Client: The target is a DUF2007 domain-containing protein from Eubacteriales: MKWEKLCVAANEIEAGMIAGLLENEGIPVDLTYSGINNYLKIFMGPVVAVEIRVPAGKVRGAREIVAAFTGREED

My starting design is an 89-residue minibinder: STLELILRFIKLTGGKREEAKRFLKNEEEKLERQEKKFDKFLDFVKEFFGDEDDEELIEILEEFRDEMKELLKDIRIALKILEELEKKN

Co-folded model of the target and the binder:
Amino acid sequence: MKWEKLCVAANEIEAGMIAGLLENEGIPVDLTYSGINNYLKIFMGPVVAVEIRVPAGKVRGAREIVAAFTGREED
Amino acid sequence: STLELILRFIKLTGGKREEAKRFLKNEEEKLERQEKKFDKFLDFVKEFFGDEDDEELIEILEEFRDEMKELLKDIRIALKILEELEKKN
């Protein structure tokens, strides 16, 4: 299974909401913290940016769900 | 804002409002614990680095604390809205 970057959520709460919406549609989700952010989450976890990744074959469907949720259009 | 996204989340999960409420309560509790840990950390930093050389660091850390407080406020507003919606039904 090949994972691709879908978007970056500003915090864990937004990431959790997006992940829930995607999983509700049958799209697996991977939430990733970059390098130093893995350590920062001990103190600032809820406000640390979270990268959201989905399987490569699901990116288009996932973009539509995120666009509807955030109110933004994406290619 | 996070509050706008929370409100959209509630709307999109309209038939699952109890799940949205449970999610938000869990996040509220986690954020409250993290805020307390951060306050202790910030107090420690201020105690040992409270001179001119550390002013910038302290300001940055206080901005993160303020962001945590704002996020907590957003969650609490959303929870109040969910509770009011349940009363009408």

How does it sit?

Consultant: Its first helix lies against target Glu14, Met17, Leu21 and Phe69. The second runs from target Met17 and Ile13 to Pro46 and Phe43, and the third meets target Met44, Val47 and Ile13. Every structure and binding outcome here comes from computation rather than experiment.

Client: The first step is Phe9→Tyr/Met68→Ile. Binder Phe9 touches target Met17, Leu21 and Phe69; binder Met68 touches target Met44 and Val47. Which way does predicted binding move?

Consultant: Upward, making this the baseline, the design that further mutations build on. Tyr9 keeps target Met17 and Leu21, while Ile68 only grazes target Val47. These sparser contacts don't explain the gain.

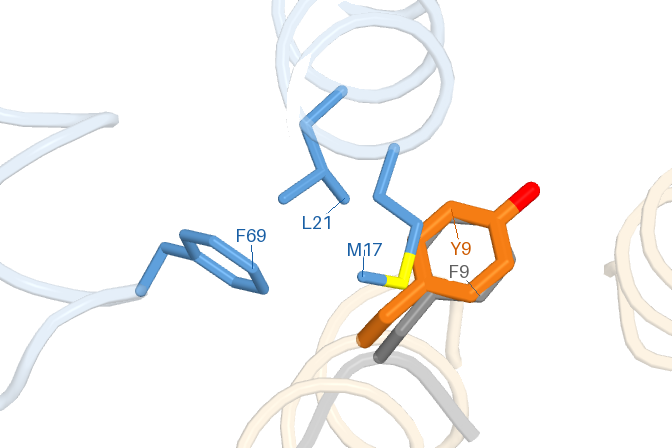
Phe9→Tyr, with the old side chain gray, the new one orange, and target Met17, Leu21 and Phe69 blue. The close-ups each come from a single predicted structure, whose polar contacts are dashed; the text follows the consensus of the predictions, so the two can differ.

Client: Binder Leu31 touches target Ile13 and Pro46, binder Gln34 hydrogen-bonds to the target backbone, and binder Glu67 meets target Val47. Might Leu31→Trp/Gln34→Met/Glu67→Asn bind more poorly?

Consultant: Yes, far poorer binding is expected. No reliable arrangement emerges; tryptophan may crowd the site, and methionine cannot replace glutamine's hydrogen bonds.

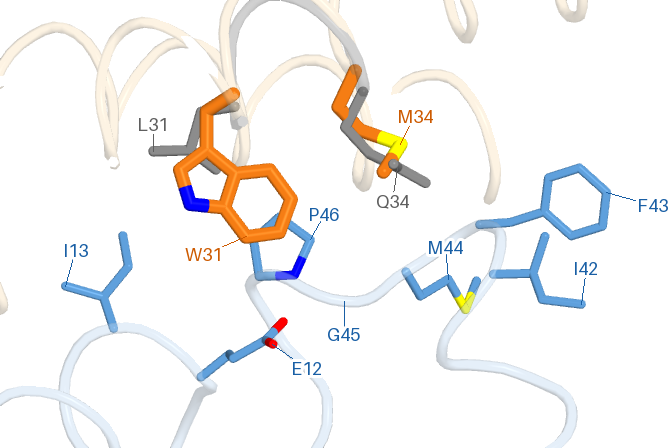
Leu31→Trp/Gln34→Met beside target Ile13, Ile42, Phe43 and Pro46.

Client: Should I expect Tyr9→Ala/Phe23→Tyr/Gln34→Lys to boost binding? Phe23, on helix two, covers target Ile13, Gly16 and Met17, sharing that methionine with binder Tyr9.

Consultant: No, expect a steep decline. The binder's placement becomes uncertain, perhaps because removing one ring and adding a hydroxyl to another disrupts nonpolar packing.

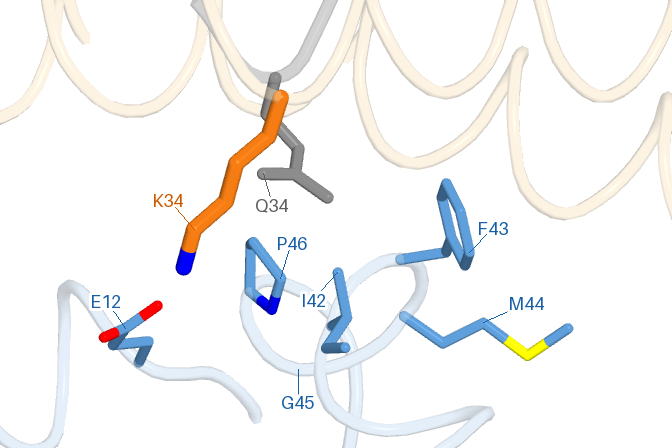
Gln34→Lys beside target Ile42, Phe43 and Pro46.

Client: Binder Glu19 grazes target Asn24, and binder Phe64 rests on target Met44. What affinity change is expected for Glu19→Gln/Phe64→Val?

Consultant: A predicted increase, so both join the baseline. Gln19's amide hydrogen-bonds to target Asn24, which may help, while Val64 only brushes target Met44 and Val47.

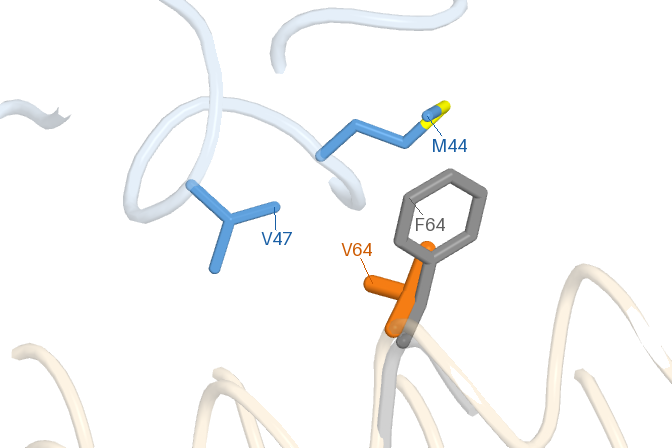
Phe64→Val beside target Met44 and Val47.

Client: Where does modelled binding go with Lys37→Glu/Val64→Ala? Both old residues make marginal contact, Lys37 with target Phe43.

Consultant: It stays about flat, and the baseline stands. Glu37 remains peripheral and Ala64 meets target Met44, suggesting that binder position 64 needs little bulk.

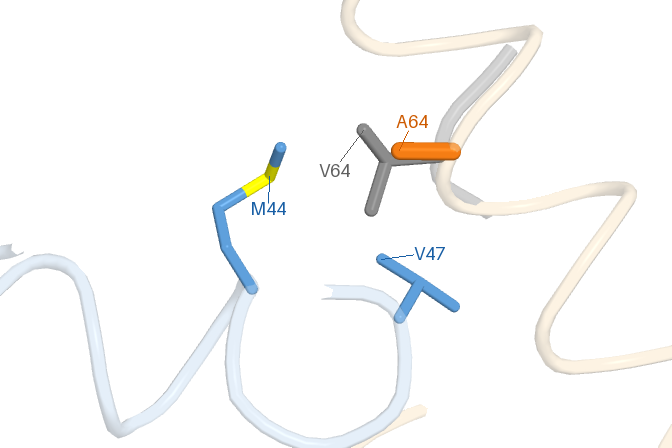
Val64→Ala beside target Met44 and Val47.

Client: Binder Leu5 touches target Glu14 and Phe69, and binder Glu67 still meets target Val47. Might Leu5→Ile/Glu67→Ile weaken binding?

Consultant: Yes, weaker binding is predicted. Ile5 adds target Met17 and Ile67 keeps target Val47, but binder Gln19 loses its hydrogen bond, a possible cost.

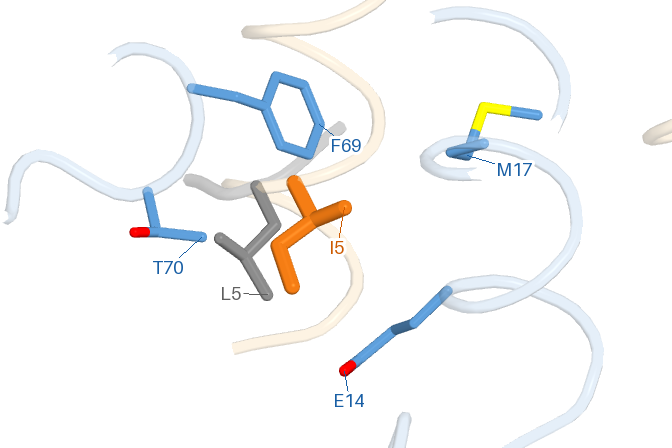
Leu5→Ile beside target Glu14, Met17 and Phe69.

Client: At those same positions, should I expect a boost from Leu5→Phe/Glu67→Leu?

Consultant: No, expect a decline. Phe5 adds target Met17 and Ile18, and binder Leu67 keeps target Val47, but binder Leu12 loses target Leu21 and Ala68. The ring may displace helix one.

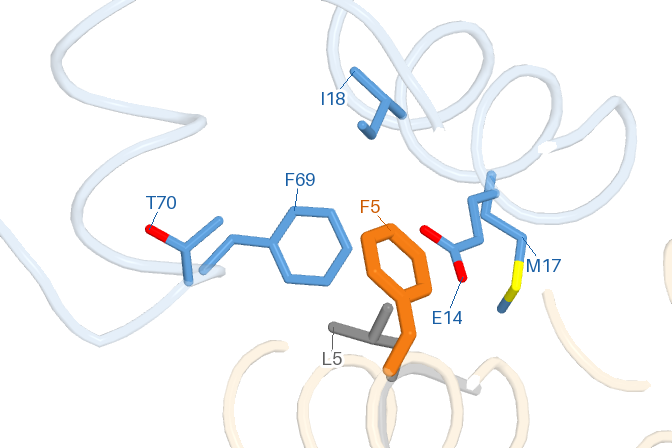
Leu5→Phe beside target Glu14, Met17, Ile18 and Phe69.

Client: Binder Ile6 touches target Met17; binder Leu12, target Leu21, Ala68 and Phe69; and binder Glu27, target Ile13. What is the expected affinity change for Ile6→Lys/Leu12→Met/Glu27→Gln?

Consultant: A large predicted decrease, with no dependable bound structure. Placing lysine's charge against a nonpolar methionine is one plausible cause.

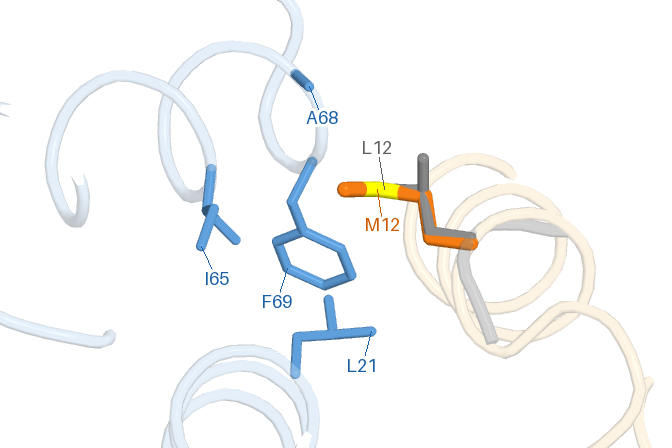
Leu12→Met beside target Leu21, Ala68 and Phe69.

Client: Which direction does predicted binding take with Thr13→Met/Leu24→Phe/Asp53→Glu? Thr13 skims target Leu21 and Asn24; the others make no lasting contact.

Consultant: Upward, and all three enter the baseline. Met13 settles against target Leu21 and Phe24 reaches target Met17, probably extending the hydrophobic interface. Glu53, in a binder loop, stays uninvolved.

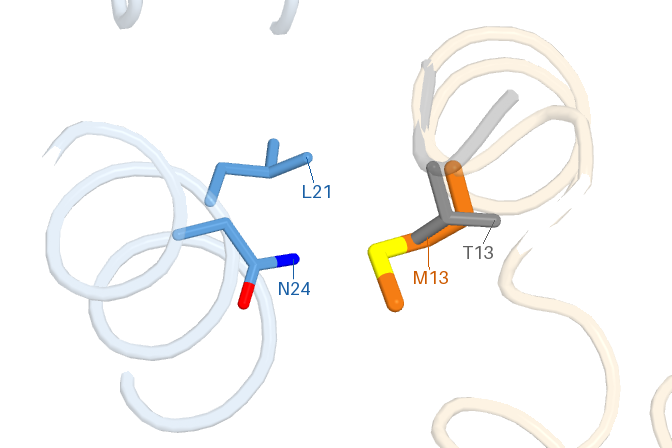
Thr13→Met beside target Leu21 and Asn24.

Client: Binder Gln34 touches target Pro46 and bonds to target Ile42's backbone; binder Ile60 has no regular partner. Might Gln34→Asp/Ile60→Phe bind more poorly?

Consultant: No, predicted binding is similar, so neither is kept. Asp34 loses the hydrogen bond while Phe60 reaches target Met44, possibly an even trade.

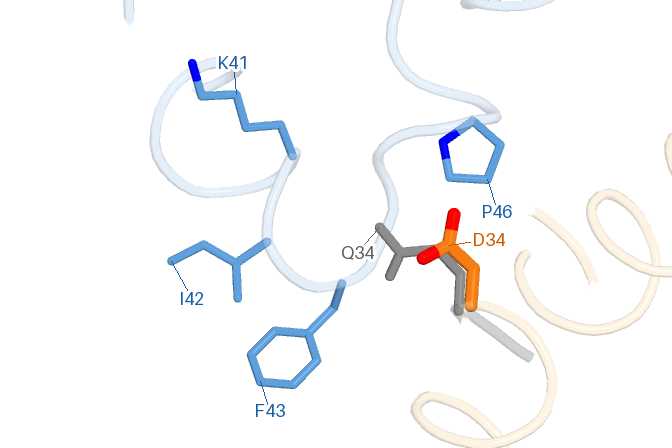
Gln34→Asp beside target Ile42, Phe43 and Pro46.

Client: Should I expect Phe23→Leu/Phe24→Trp to strengthen binding? Both old rings touch target Met17.

Consultant: No, expect a sharp decline. Trp24 retains that contact, but Leu23 loses hold of the target. A ring probably fits the flat surface at target Gly16, which lacks a side chain, better than leucine does.

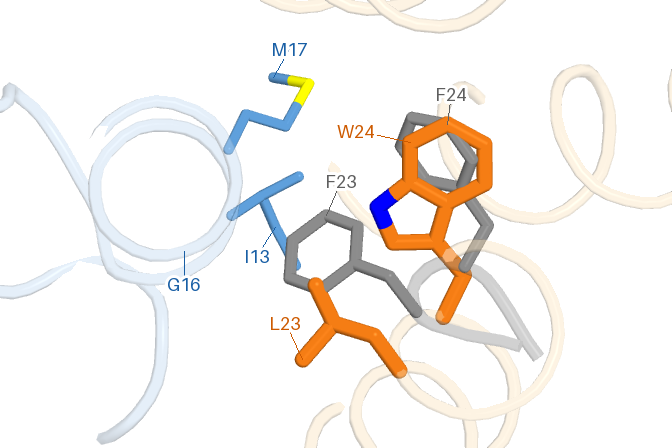
Phe23→Leu/Phe24→Trp beside target Ile13, Gly16 and Met17.

Client: What affinity change is expected for Ile6→Val/Leu12→Arg/Asp43→Ala? The first two cover the target's Met17, Leu21, Ala68 and Phe69; binder Asp43 sits outside the interface.

Consultant: None to speak of, so the baseline stays. Val6 keeps target Met17, and Arg12 touches target Leu21 and Phe69, presumably through its hydrocarbon stem.

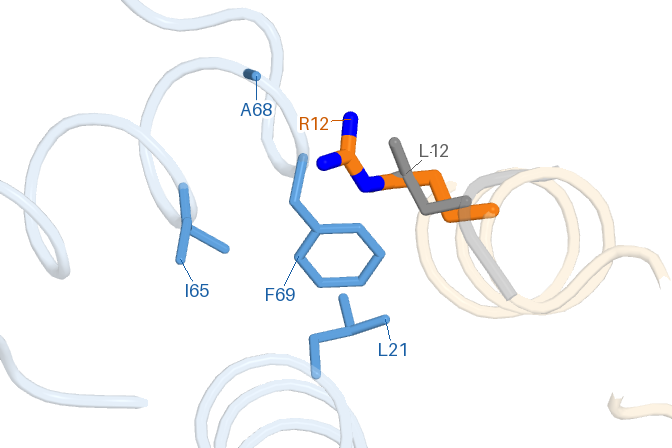
Leu12→Arg beside target Leu21, Ala68 and Phe69.

Client: Which way does modelled binding move with Leu5→Ser/Glu27→Ser/Glu70→Gln? Leu5 meets target Glu14 and Phe69, binder Glu27 touches target Ile13 near target Glu12, and binder Glu70 lacks a steady partner.

Consultant: Upward, giving a new baseline. Ser5 keeps both contacts, Ser27 grazes target Ile13, and Gln70 stays clear. Relieving repulsion between two glutamates is a likely contributor, though no variant isolates it.

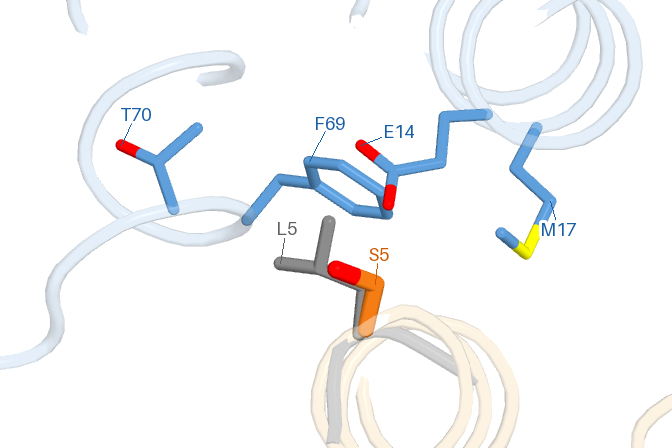
Leu5→Ser beside target Glu14, Met17 and Phe69.

Client: Might Leu12→Arg/Leu57→Phe bind less well? Leu12 still covers target Leu21, Ala68 and Phe69; binder Leu57 is off the interface.

Consultant: Yes, poorer binding is expected. Arg12 merely skims target Leu21 and Ala68, and binder Phe57 gains no contact. Arginine was tolerated earlier, so its fit may depend on the surrounding mutations.

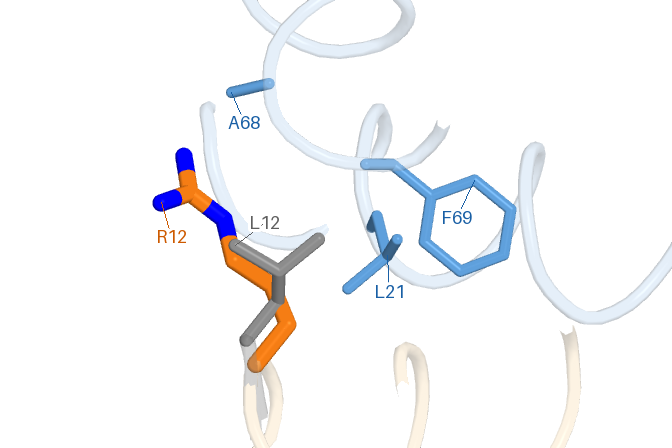
Leu12→Arg beside target Leu21, Ala68 and Phe69.

Client: Should I expect a boost from Ser5→Leu/Leu12→Arg/Lys16→His? Ser5 and Leu12 share target Phe69, while binder loop residue Lys16 brushes target Asn24.

Consultant: No, expect a decline. Leu5 adds target Thr70, Arg12 bonds to target Ala68's backbone, and His16 remains marginal. Position 12's lost contact with target Leu21 may outweigh those additions.

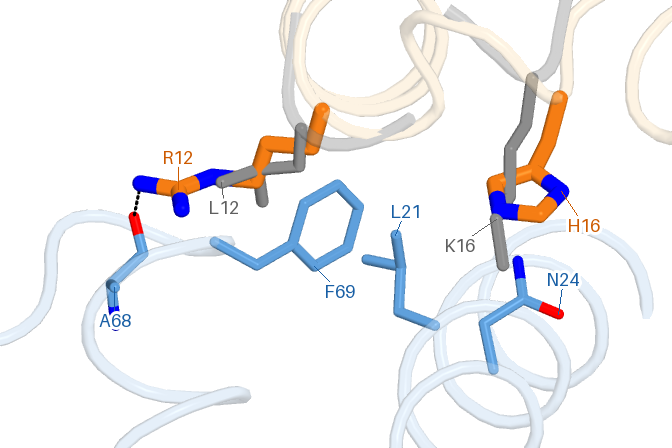
Leu12→Arg/Lys16→His beside target Leu21, Asn24, Ala68 and Phe69.

Client: Binder Arg33 makes no consistent contact, and binder Gln34 now touches only target Pro46. What affinity change is predicted for Arg33→Gln/Gln34→Asp?

Consultant: Essentially none, and neither is adopted. Gln33 stays clear, and Asp34 keeps target Pro46, apparently tolerating the like charge of target Glu12 nearby.

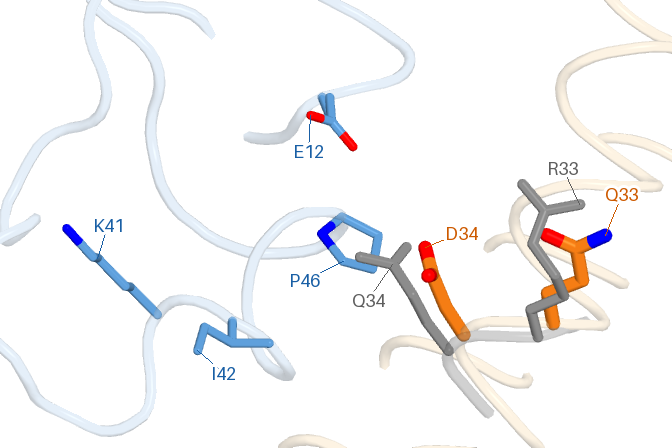
Arg33→Gln/Gln34→Asp beside target Glu12, Ile42 and Pro46.

Client: Where does predicted binding head with Ser5→Met/Phe38→Tyr/Glu67→Tyr? The old residues' target partners include Glu14, Phe43 and Val47, respectively.

Consultant: Downward. Those contacts persist and Tyr67 hydrogen-bonds to target Asn11, but binder Thr2 loses its bonds to target Asn11 and Glu14, possibly a poor exchange.

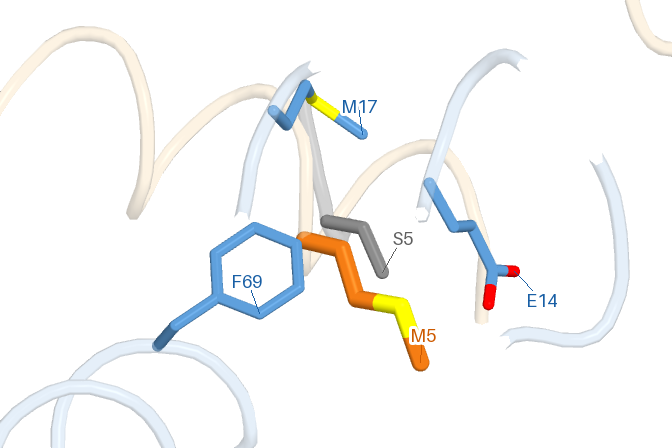
Ser5→Met beside target Glu14, Met17 and Phe69.

Client: Might Leu12→Phe/Phe24→Ile/Lys37→Gly bind more poorly? Leu12 sits against target Leu21, Phe24 against target Met17, and Lys37 grazes target Ile42 and Phe43.

Consultant: Yes, much poorer binding is expected. Ile24 keeps its partner, but Phe12 loses target Leu21 and Gly37 loses contact. The ring may fit badly, and glycine may loosen helix two.

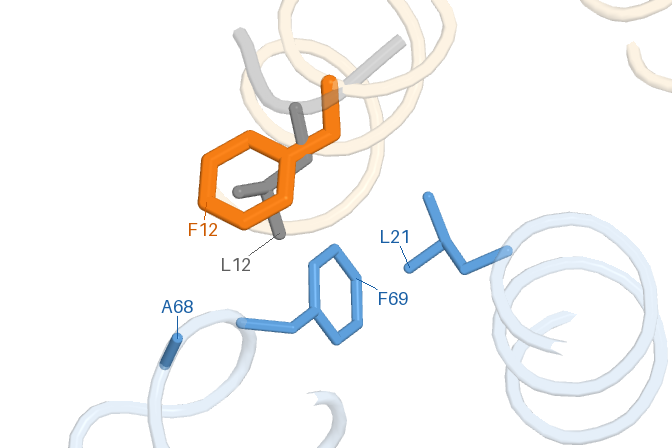
Leu12→Phe beside target Leu21, Ala68 and Phe69.

Client: Should I expect Phe23→Val/Lys30→Ala/Glu67→Ile to improve binding? Phe23 covers the target's Gly16 patch, Lys30 forms a salt bridge with target Glu12, and Glu67 meets target Val47.

Consultant: No, expect a large decline. Ile67 keeps its contact, but Val23 hardly reaches the target and Ala30 cannot form the bridge. Both losses probably matter.

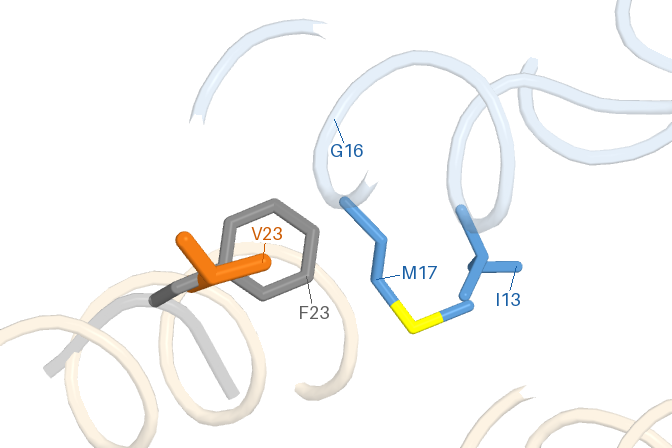
Phe23→Val beside target Ile13, Gly16 and Met17.

Client: Which design comes out best overall?

Consultant: The baseline carrying Leu5→Ser/Phe9→Tyr/Thr13→Met/Glu19→Gln/Leu24→Phe/Glu27→Ser/Asp53→Glu/Phe64→Val/Met68→Ile/Glu70→Gln. It is predicted to bind far better than the start, with a confidently modelled interface: STLESILRYIKLMGGKREQAKRFFKNSEEKLERQEKKFDKFLDFVKEFFGDEEDEELIEILEEVRDEIKQLLKDIRIALKILEELEKKN

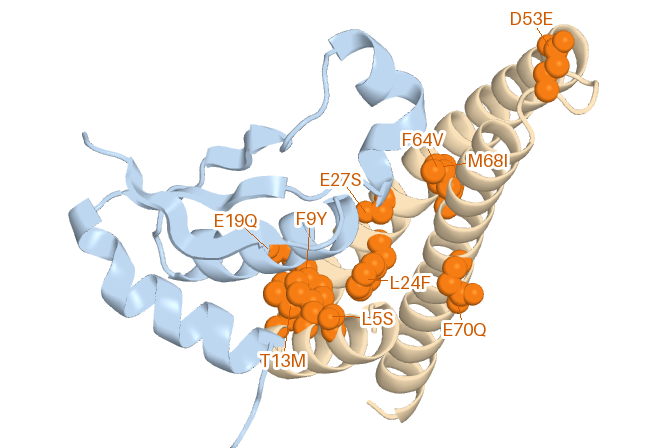
The final complex, with the target pale blue, the binder pale orange and the mutated side chains as orange spheres.

Client: What does this target want from a binder?

Consultant: The predictions favor hydrophobic cover over target Ile13, Gly16, Met17, Leu21 and Phe69. On the binder, that means rings at Tyr9, Phe23 and Phe24, with aliphatic Ile6, Leu12 and Met13 alongside. Binder Leu31 and Leu71 cover target Ile13 and Pro46, while binder Phe38 and Phe41 meet target Phe43.

Around the edge, they favor polar partners: binder Thr2 for target Asn11 and Glu14, binder Gln19 for target Asn24, and binder Lys30 for target Glu12. Small side chains suffice at binder positions 5, 27 and 64.

Because mutations come in groups, individual blame is uncertain. Still, on the binder, the predictions argue against replacing Phe23, charging position 6, crowding position 31, pulling position 12 away from target Leu21, or pairing a bulky residue at 5 with a hydrophobic replacement for Glu67.